User: What surface does this minibinder cover on its target, a filamentous hemagglutinin N-terminal domain-containing protein from Gammaproteobacteria?

Target: MPPPTAPPDQHPDPSPAGVSRNTYQQFDITPQGAILNNARTPTQTHLAGTVQGNPWLAAGTAKIILNEVNSSTPSQLHGSMEVAGARAQLIIANPSGITCNGCGVINAHQLTLTTGTPSLTPVAP

Starting binder: SSRYVRIEFKAKNQKEVEEGIKAAKKFLKENGLEKLMKKPSNLNIPFIPEDEDGIEIVLEFFD

The two are predicted to dock like this:
């Protein structure tokens, strides 16, 4: 049985500009929701109680969590996406489309849903 | 350059999110751009009550 949750509990170490860039073949969120782990130590979440820190954050937490989807099908976002730990901007980019039906965010200060390319991500502040 | 529509608004609670989404849908409908939307048909964003800065919602549709 395939896992129902969105792919990354553990996004990779962010770039020097604070951007964690994640690439998926499919990015769907079930009604149960998903955790995007931006915590360096154990932290409380709304969706899943206490989660352990993300070991890939040695250089710091992400300011922007960019999720790029390389699929021929739209992303189906049917639940909340929670950023565990440090607040971040959350970007979902899928040129094949995005459906939000009961989606939402927790602990993000910006949510971007785009069918474009990530060139809309700040490149040089 | 690409043809696209960018809609952005800031919301501090669920009511403001709902108002923003409703306004965005109305804007697209009034300008004959509904097919660019492709679903999201319903966007509910739970806010943390102490988020005094609000949450910025950005919707981008490319043709």
């Amino acid at each position: 049985m395939p896992p129902p949750t969105a792919p990354p509990d553990q996004h990779p170490d962010p770039s020097p500009a604070g951007v964690s860039r994640n690439t998926y073949q499919q990015f769907d969120i079930t009604p149960q929701g998903a955790i995007l782990n931006n915590a360096r130590t154990p932290t409380q979440t709304h969706l899943a109680g206490t989660v352990q820190g993300n070991p890939w954050l040695a250089a710091g937490t992400a300011k922007i969590i960019l999720n790029e989807v390389n699929s021929s099908t739209p992303s189906q976002l049917h639940g909340s996406m929670e950023v565990a730990g440090a607040r971040a901007q959350l970007i979902i980019a899928n040129p094949s489309g995005i459906t939000c039906n009961g989606c939402g965010v927790i602990n993000a200060h910006q949510l971007t849903l785009t069918t474009g390319t990530p060139s809309l991500t700040p490149v040089a502040p | 350059s690409s043809r696209y529509v960018r809609i952005e608004f800031k919301a501090k609670n669920q009511k403001e999110v709902e108002e923003g989404i409703k306004a965005a849908k109305k804007f697209l409908k009034e300008n004959g751009l509904e097919k660019l939307m492709k679903k999201p048909s319903n966007l509910n964003i739970p806010f943390i009550p102490e988020d005094e800065d609000g949450i910025e919602i950005v919707l981008e549709f490319f043709d």

Reply: It covers exposed strands and their neighboring loops. The binder's second strand pairs with the target backbone from H109 to T115, a binder loop follows target C100 to G104, and binder D51 forms a salt bridge with target R87. All structures and binding effects here are computed rather than measured. Each trial is compared with the reference, the best design so far.

User: Should I expect the binder swap F62Y to leave binding intact, or change it?

Reply: Change it, for the better, in the prediction. Both rings rest against target T115 and G116, with a backbone hydrogen bond to T115. Elsewhere, binder P46 and F47 gain contacts with target C103 and V105, respectively. No local contact explains why the hydroxyl would help. Y62 joins the reference.

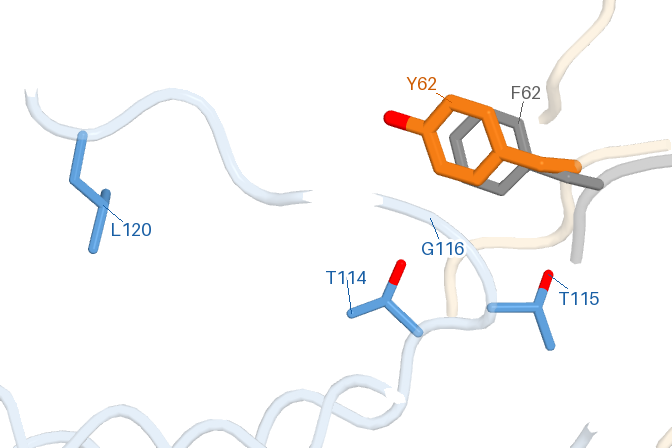
F62Y beside target T115 and G116, with the old side chain gray, the new one orange and target residues blue. These views use one predicted model apiece and draw its polar contacts as dashes; a bond that most other predictions lack is treated as absent in the text.

User: Would N42M with I55T be a gain or a loss?

Reply: A predicted loss. Binder N42 touches target T99 and bonds to the C100 backbone, whereas methionine only grazes C100. Binder T55 trades packing against target H109 for a hydrogen bond to the A108 backbone. Binder N44 also loses its bond to target C100, so a loosened loop may be responsible, though neither swap is isolated.

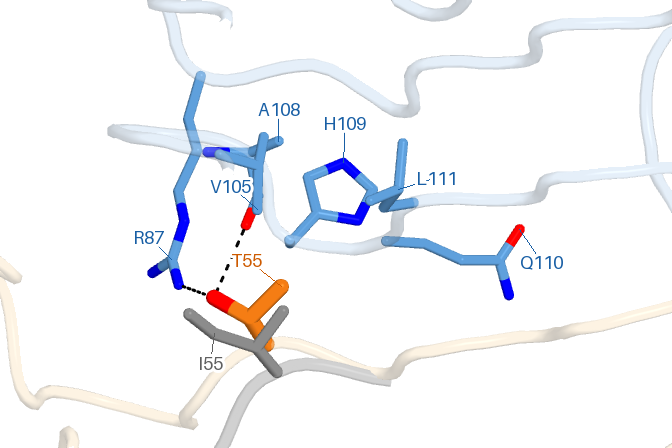
I55T near target A108 and H109.

User: Can I order P40I without worrying about losing binding?

Reply: Yes, predicted binding improves greatly. In the binder loop, proline lies against target I98, while isoleucine reaches target L113 and T115. Its branched hydrocarbon probably anchors the loop to that strand, outweighing backbone bonds lost at binder N42 and F47. I40 is carried forward.

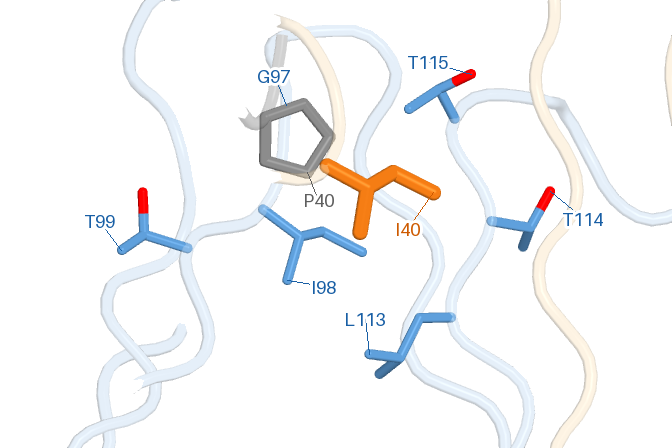
P40I among target I98, L113 and T115.

User: Should I expect E50Y with Y62F to change binding?

Reply: It should stay intact, by the prediction. Binder Y50 keeps glutamate's contact with target I106, replacing a hydrogen bond to N107 with packing against N107 and H46. Binder F62 retains tyrosine's contacts. The swaps may be neutral or may offset each other, and neither is kept.

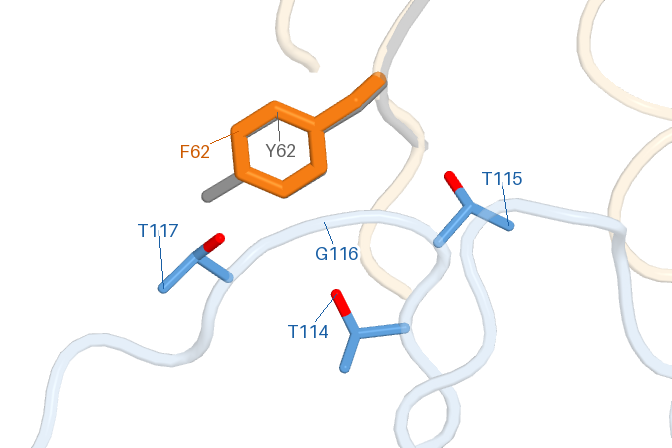
Y62F beside target T115 and G116.

User: Would F61P with Y62N be a gain or a loss?

Reply: A large computed loss. Binder position 61 gives up its faint contact with target T115, and N62 only brushes target T115 and G116, without the backbone bond. Proline restricts the backbone and may distort the strand's end, but this trial cannot separate the swaps.

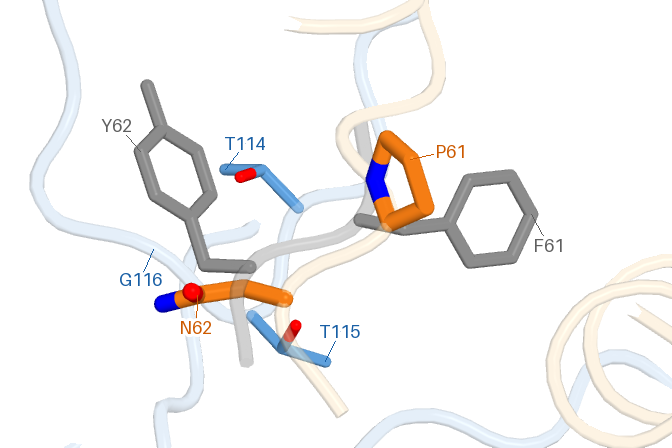
F61P and Y62N near target T114, T115 and G116.

User: Can I safely order L43G with I45L?

Reply: No, predicted binding drops sharply. Binder L43 bonds to the target C100 backbone, and binder I45 nestles against target C100 and C103. Their replacements hardly touch that surface, and binder S41 loses its backbone bond to C100 too. Glycine's flexibility, leucine's different branching, or both may unseat the loop.

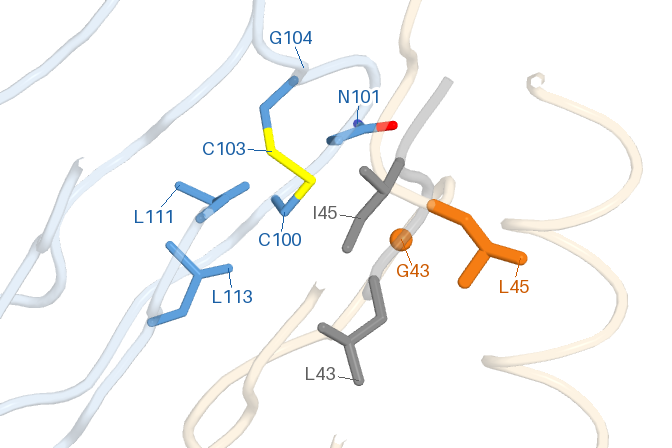
L43G and I45L beside target C100 and C103.

User: Does Y62N alone leave binding intact, or change it?

Reply: It leaves predicted binding intact. Asparagine loses the ring's packing against target T115 but keeps the backbone bond and the G116 contact. A ring seems dispensable, which points to F61P, alone or in combination, as the trouble in that earlier pair. The reference keeps Y62.

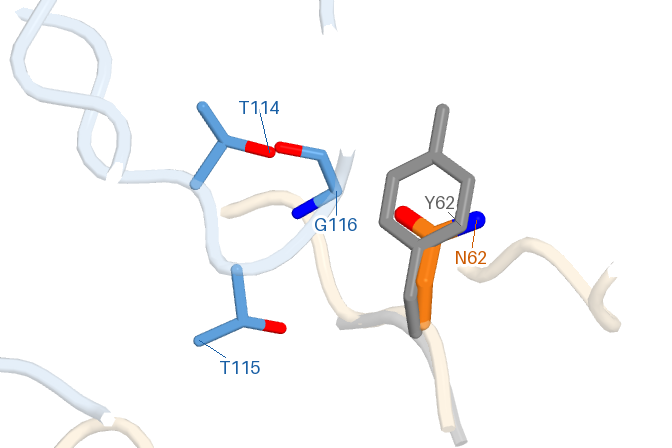
Y62N next to target T115 and G116.

User: Would D51N be a gain or a loss?

Reply: Neither one, as modelled. Neutral asparagine gives up the salt bridge and scarcely meets target R87, suggesting that this loop's charge pair is not essential. D51 stays.

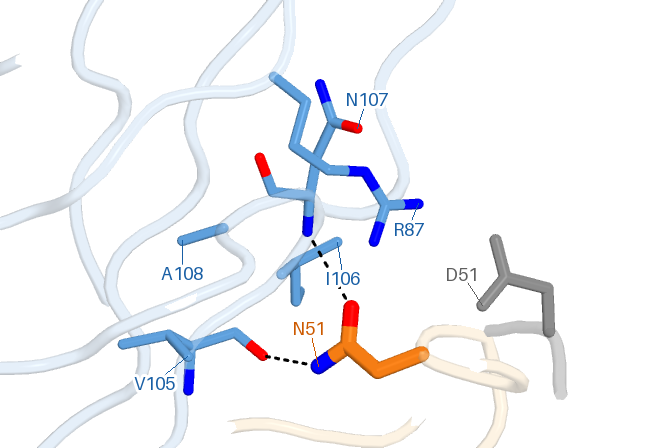
D51N near target R87 and N107, with the old binder laid onto the new pose.

User: Can I order D51E without losing binding?

Reply: No, binding is predicted to drop. Glutamate preserves the salt bridge to target R87 and adds packing there, so the contacts do not explain it. The longer, more flexible side chain may fit this loop less comfortably.

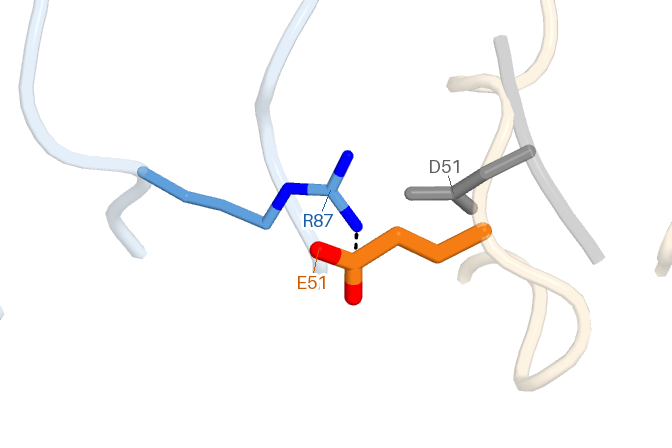
D51E beside target R87.

User: Should I expect K39R with E56D to change binding?

Reply: Expect it to stay intact. In the binder's second helix, R39 keeps the backbone bond to target I98 and also reaches P95 and T115. On the binder strand, D56 preserves glutamate's backbone bonds to target H109 and L111 and its Q110 contacts. With no clear net benefit, the reference stands.

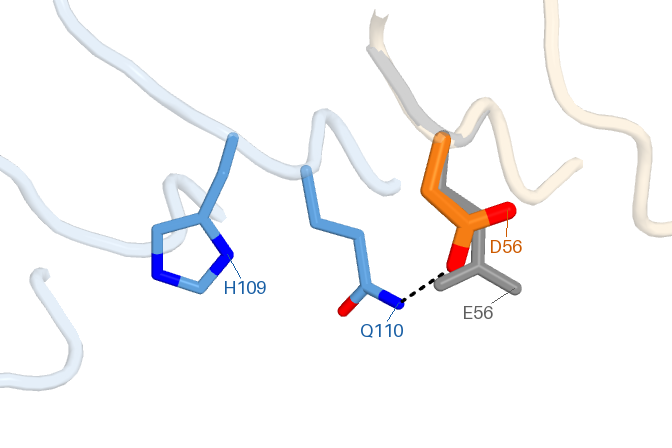
E56D alongside target H109 and Q110.

User: Is E60D a gain or a loss?

Reply: Neither, in the prediction, so it is not kept. The shorter acid loses a hydrogen bond to target T114 but still leans against it and pairs with the L113 and T115 backbone. That pairing probably matters more than the lost bond.

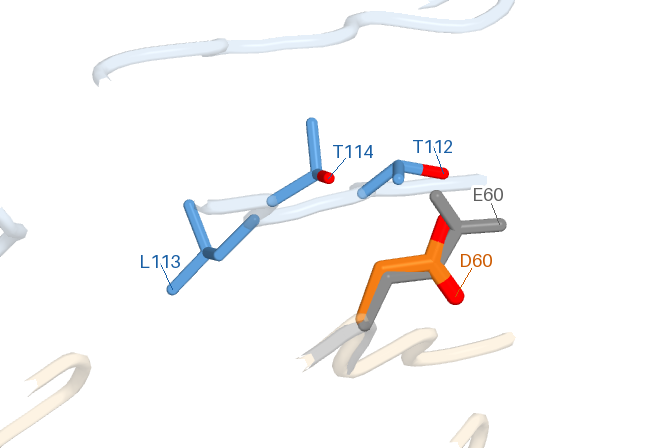
E60D beside target L113 and T114.

User: Can I order D51E with E56P without worry?

Reply: No, modelled binding falls. Binder E51 now only skims target R87. Binder P56, lacking an amide hydrogen, loses the backbone bond to target H109, and the hydrogen bond to Q110 goes too. Since D51E alone also fares worse, proline's share is uncertain.

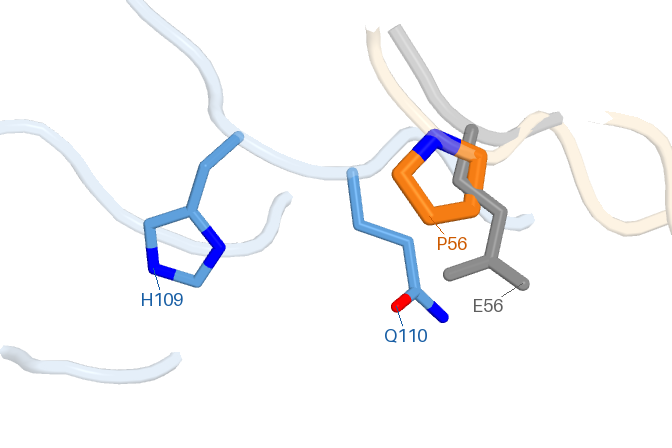
E56P next to target H109 and Q110.

User: Would E56L leave binding intact, or change it?

Reply: Leave it intact, as computed. Leucine cannot hydrogen bond to target Q110 through its side chain, yet it still rests there and keeps both backbone partners, H109 and L111. Charge appears optional here. The reference retains E56.

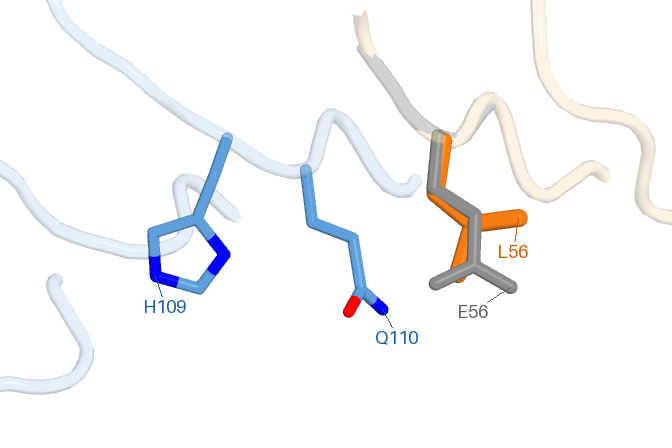
E56L beside target H109 and Q110.

User: Would K39V with E60T be a gain or a loss?

Reply: A large predicted loss. Binder V39 loses the backbone bond to target I98. Binder T60 maintains the strand pairing and a hydrogen bond to target T114, but no longer packs there. Valine suits helices poorly and may shift this one, although either swap could contribute.

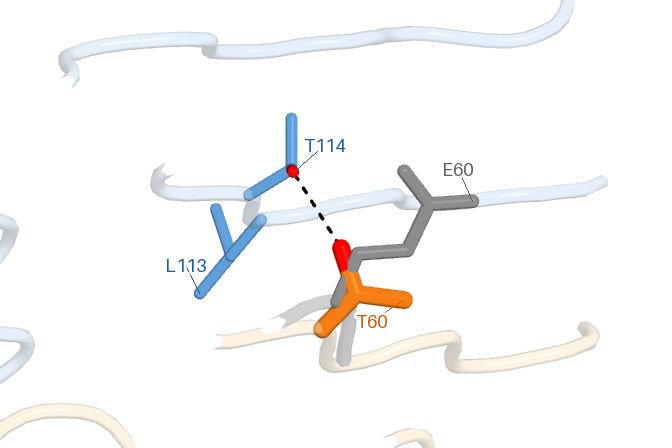
E60T near target L113 and T114.

User: Can I order I48V without losing binding?

Reply: Yes, predicted binding holds steady. The smaller loop residue stays against target I106 and exchanges target G104 for H46, so comparable packing seems to survive. The reference is unchanged.

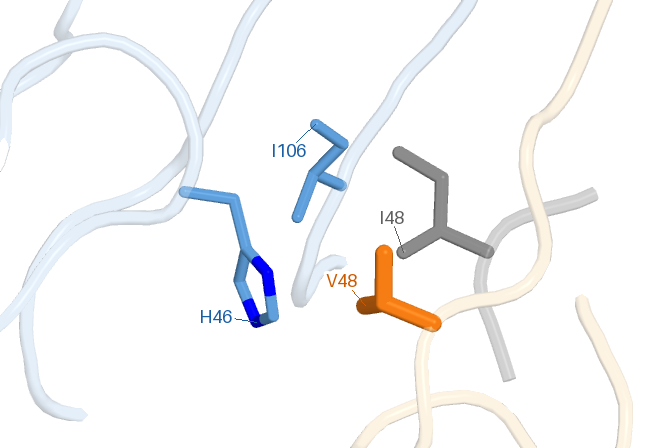
I48V near target H46 and I106, with the old binder laid onto the new pose.

User: Should I expect I40H with L43I to change binding?

Reply: Yes, for the worse, in the prediction. Binder H40 touches target T115 but lets go of L113. Binder I43 gains packing against target C100 and L113, while backbone bonds to C100 disappear at binder positions 41 and 43 and one returns at N42. Polar histidine may be a poorer anchor, or the loop's rearrangement may be the cost.

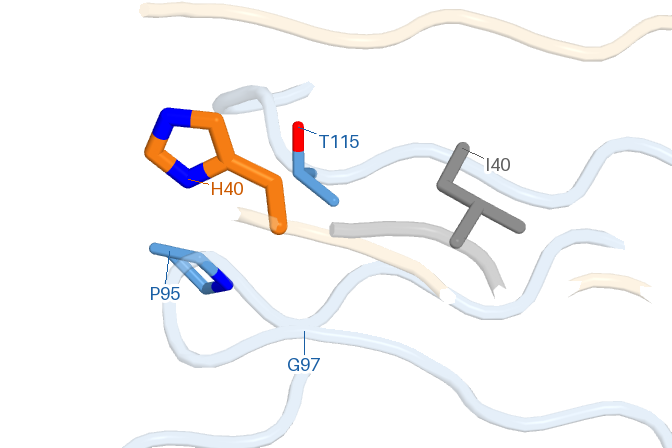
I40H near target P95, G97 and T115, with the old binder laid onto the new pose.

User: Would I48F with E60L be a gain or a loss?

Reply: A predicted gain. Binder F48 keeps target G104 and I106 and extends to S80. Binder L60 preserves the strand pairing and packing against target T114, now hydrogen bonding to it through the backbone. Binder I40, D51 and I55 also add contacts. Broader nonpolar coverage plausibly helps, though neither swap can take sole credit. Both enter the reference.

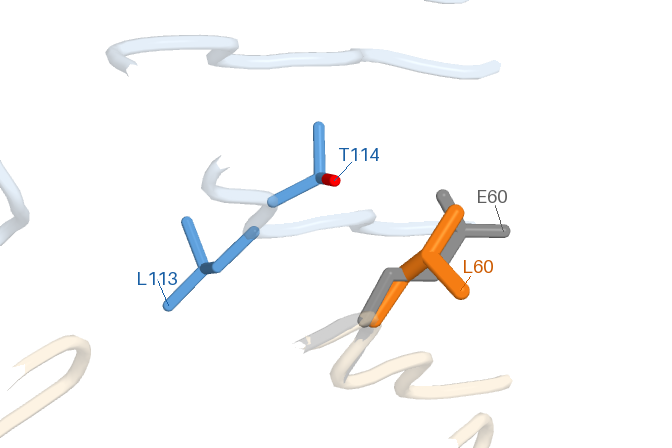
E60L beside target L113 and T114.

User: Can I order L59K without worrying about binding?

Reply: No, predicted binding drops steeply. Binder L59 sits against target L113, and with lysine the binder cannot be placed reliably, so its new contacts are unknown. A charge probably suits this hydrophobic spot poorly.

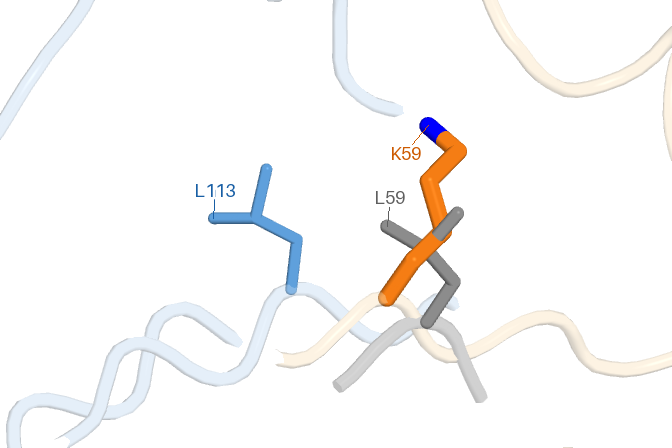
L59K near target L113.

User: Which design comes out best overall?

Reply: The one carrying P40I, I48F, E60L and F62Y. It is predicted to bind far better than the start, with a confidently modelled interface.

Final binder: SSRYVRIEFKAKNQKEVEEGIKAAKKFLKENGLEKLMKKISNLNIPFFPEDEDGIEIVLLFYD

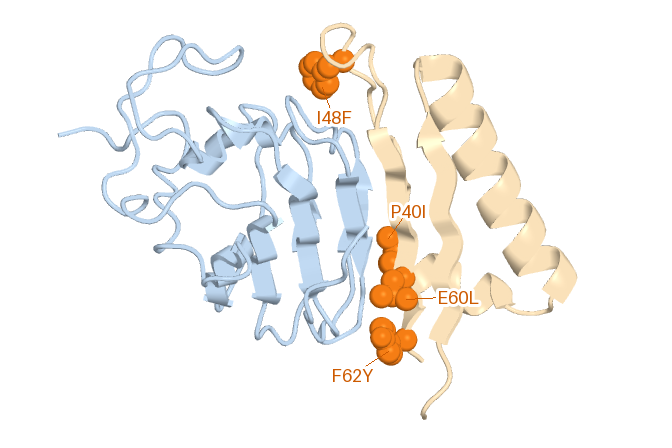
The whole final complex, with the target pale blue, the binder pale orange and side chains that differ from the start as orange spheres.

User: What does this target want from a binder?

Reply: The predictions favor backbone pairing supported by hydrophobic packing. Binder positions 56, 58, 60 and 62 bond along target H109 to T115, while binder 39, 41, 43 and 44 hold target I98 to C103. Nonpolar side chains are favored against target L113, particularly binder I40 and L59. Binder F48 and L60 are favored as a pair, and L43 and I45 are best kept.

Side chains look more negotiable at binder 56, 60 and 62, provided the backbone bonds survive, and binder 51 accepts aspartate or asparagine better than glutamate. The predictions argue against lysine at binder 59 and, less certainly because they come from paired swaps, against proline in the pairing strand and changes that loosen the binder's hold on target I98 and C100.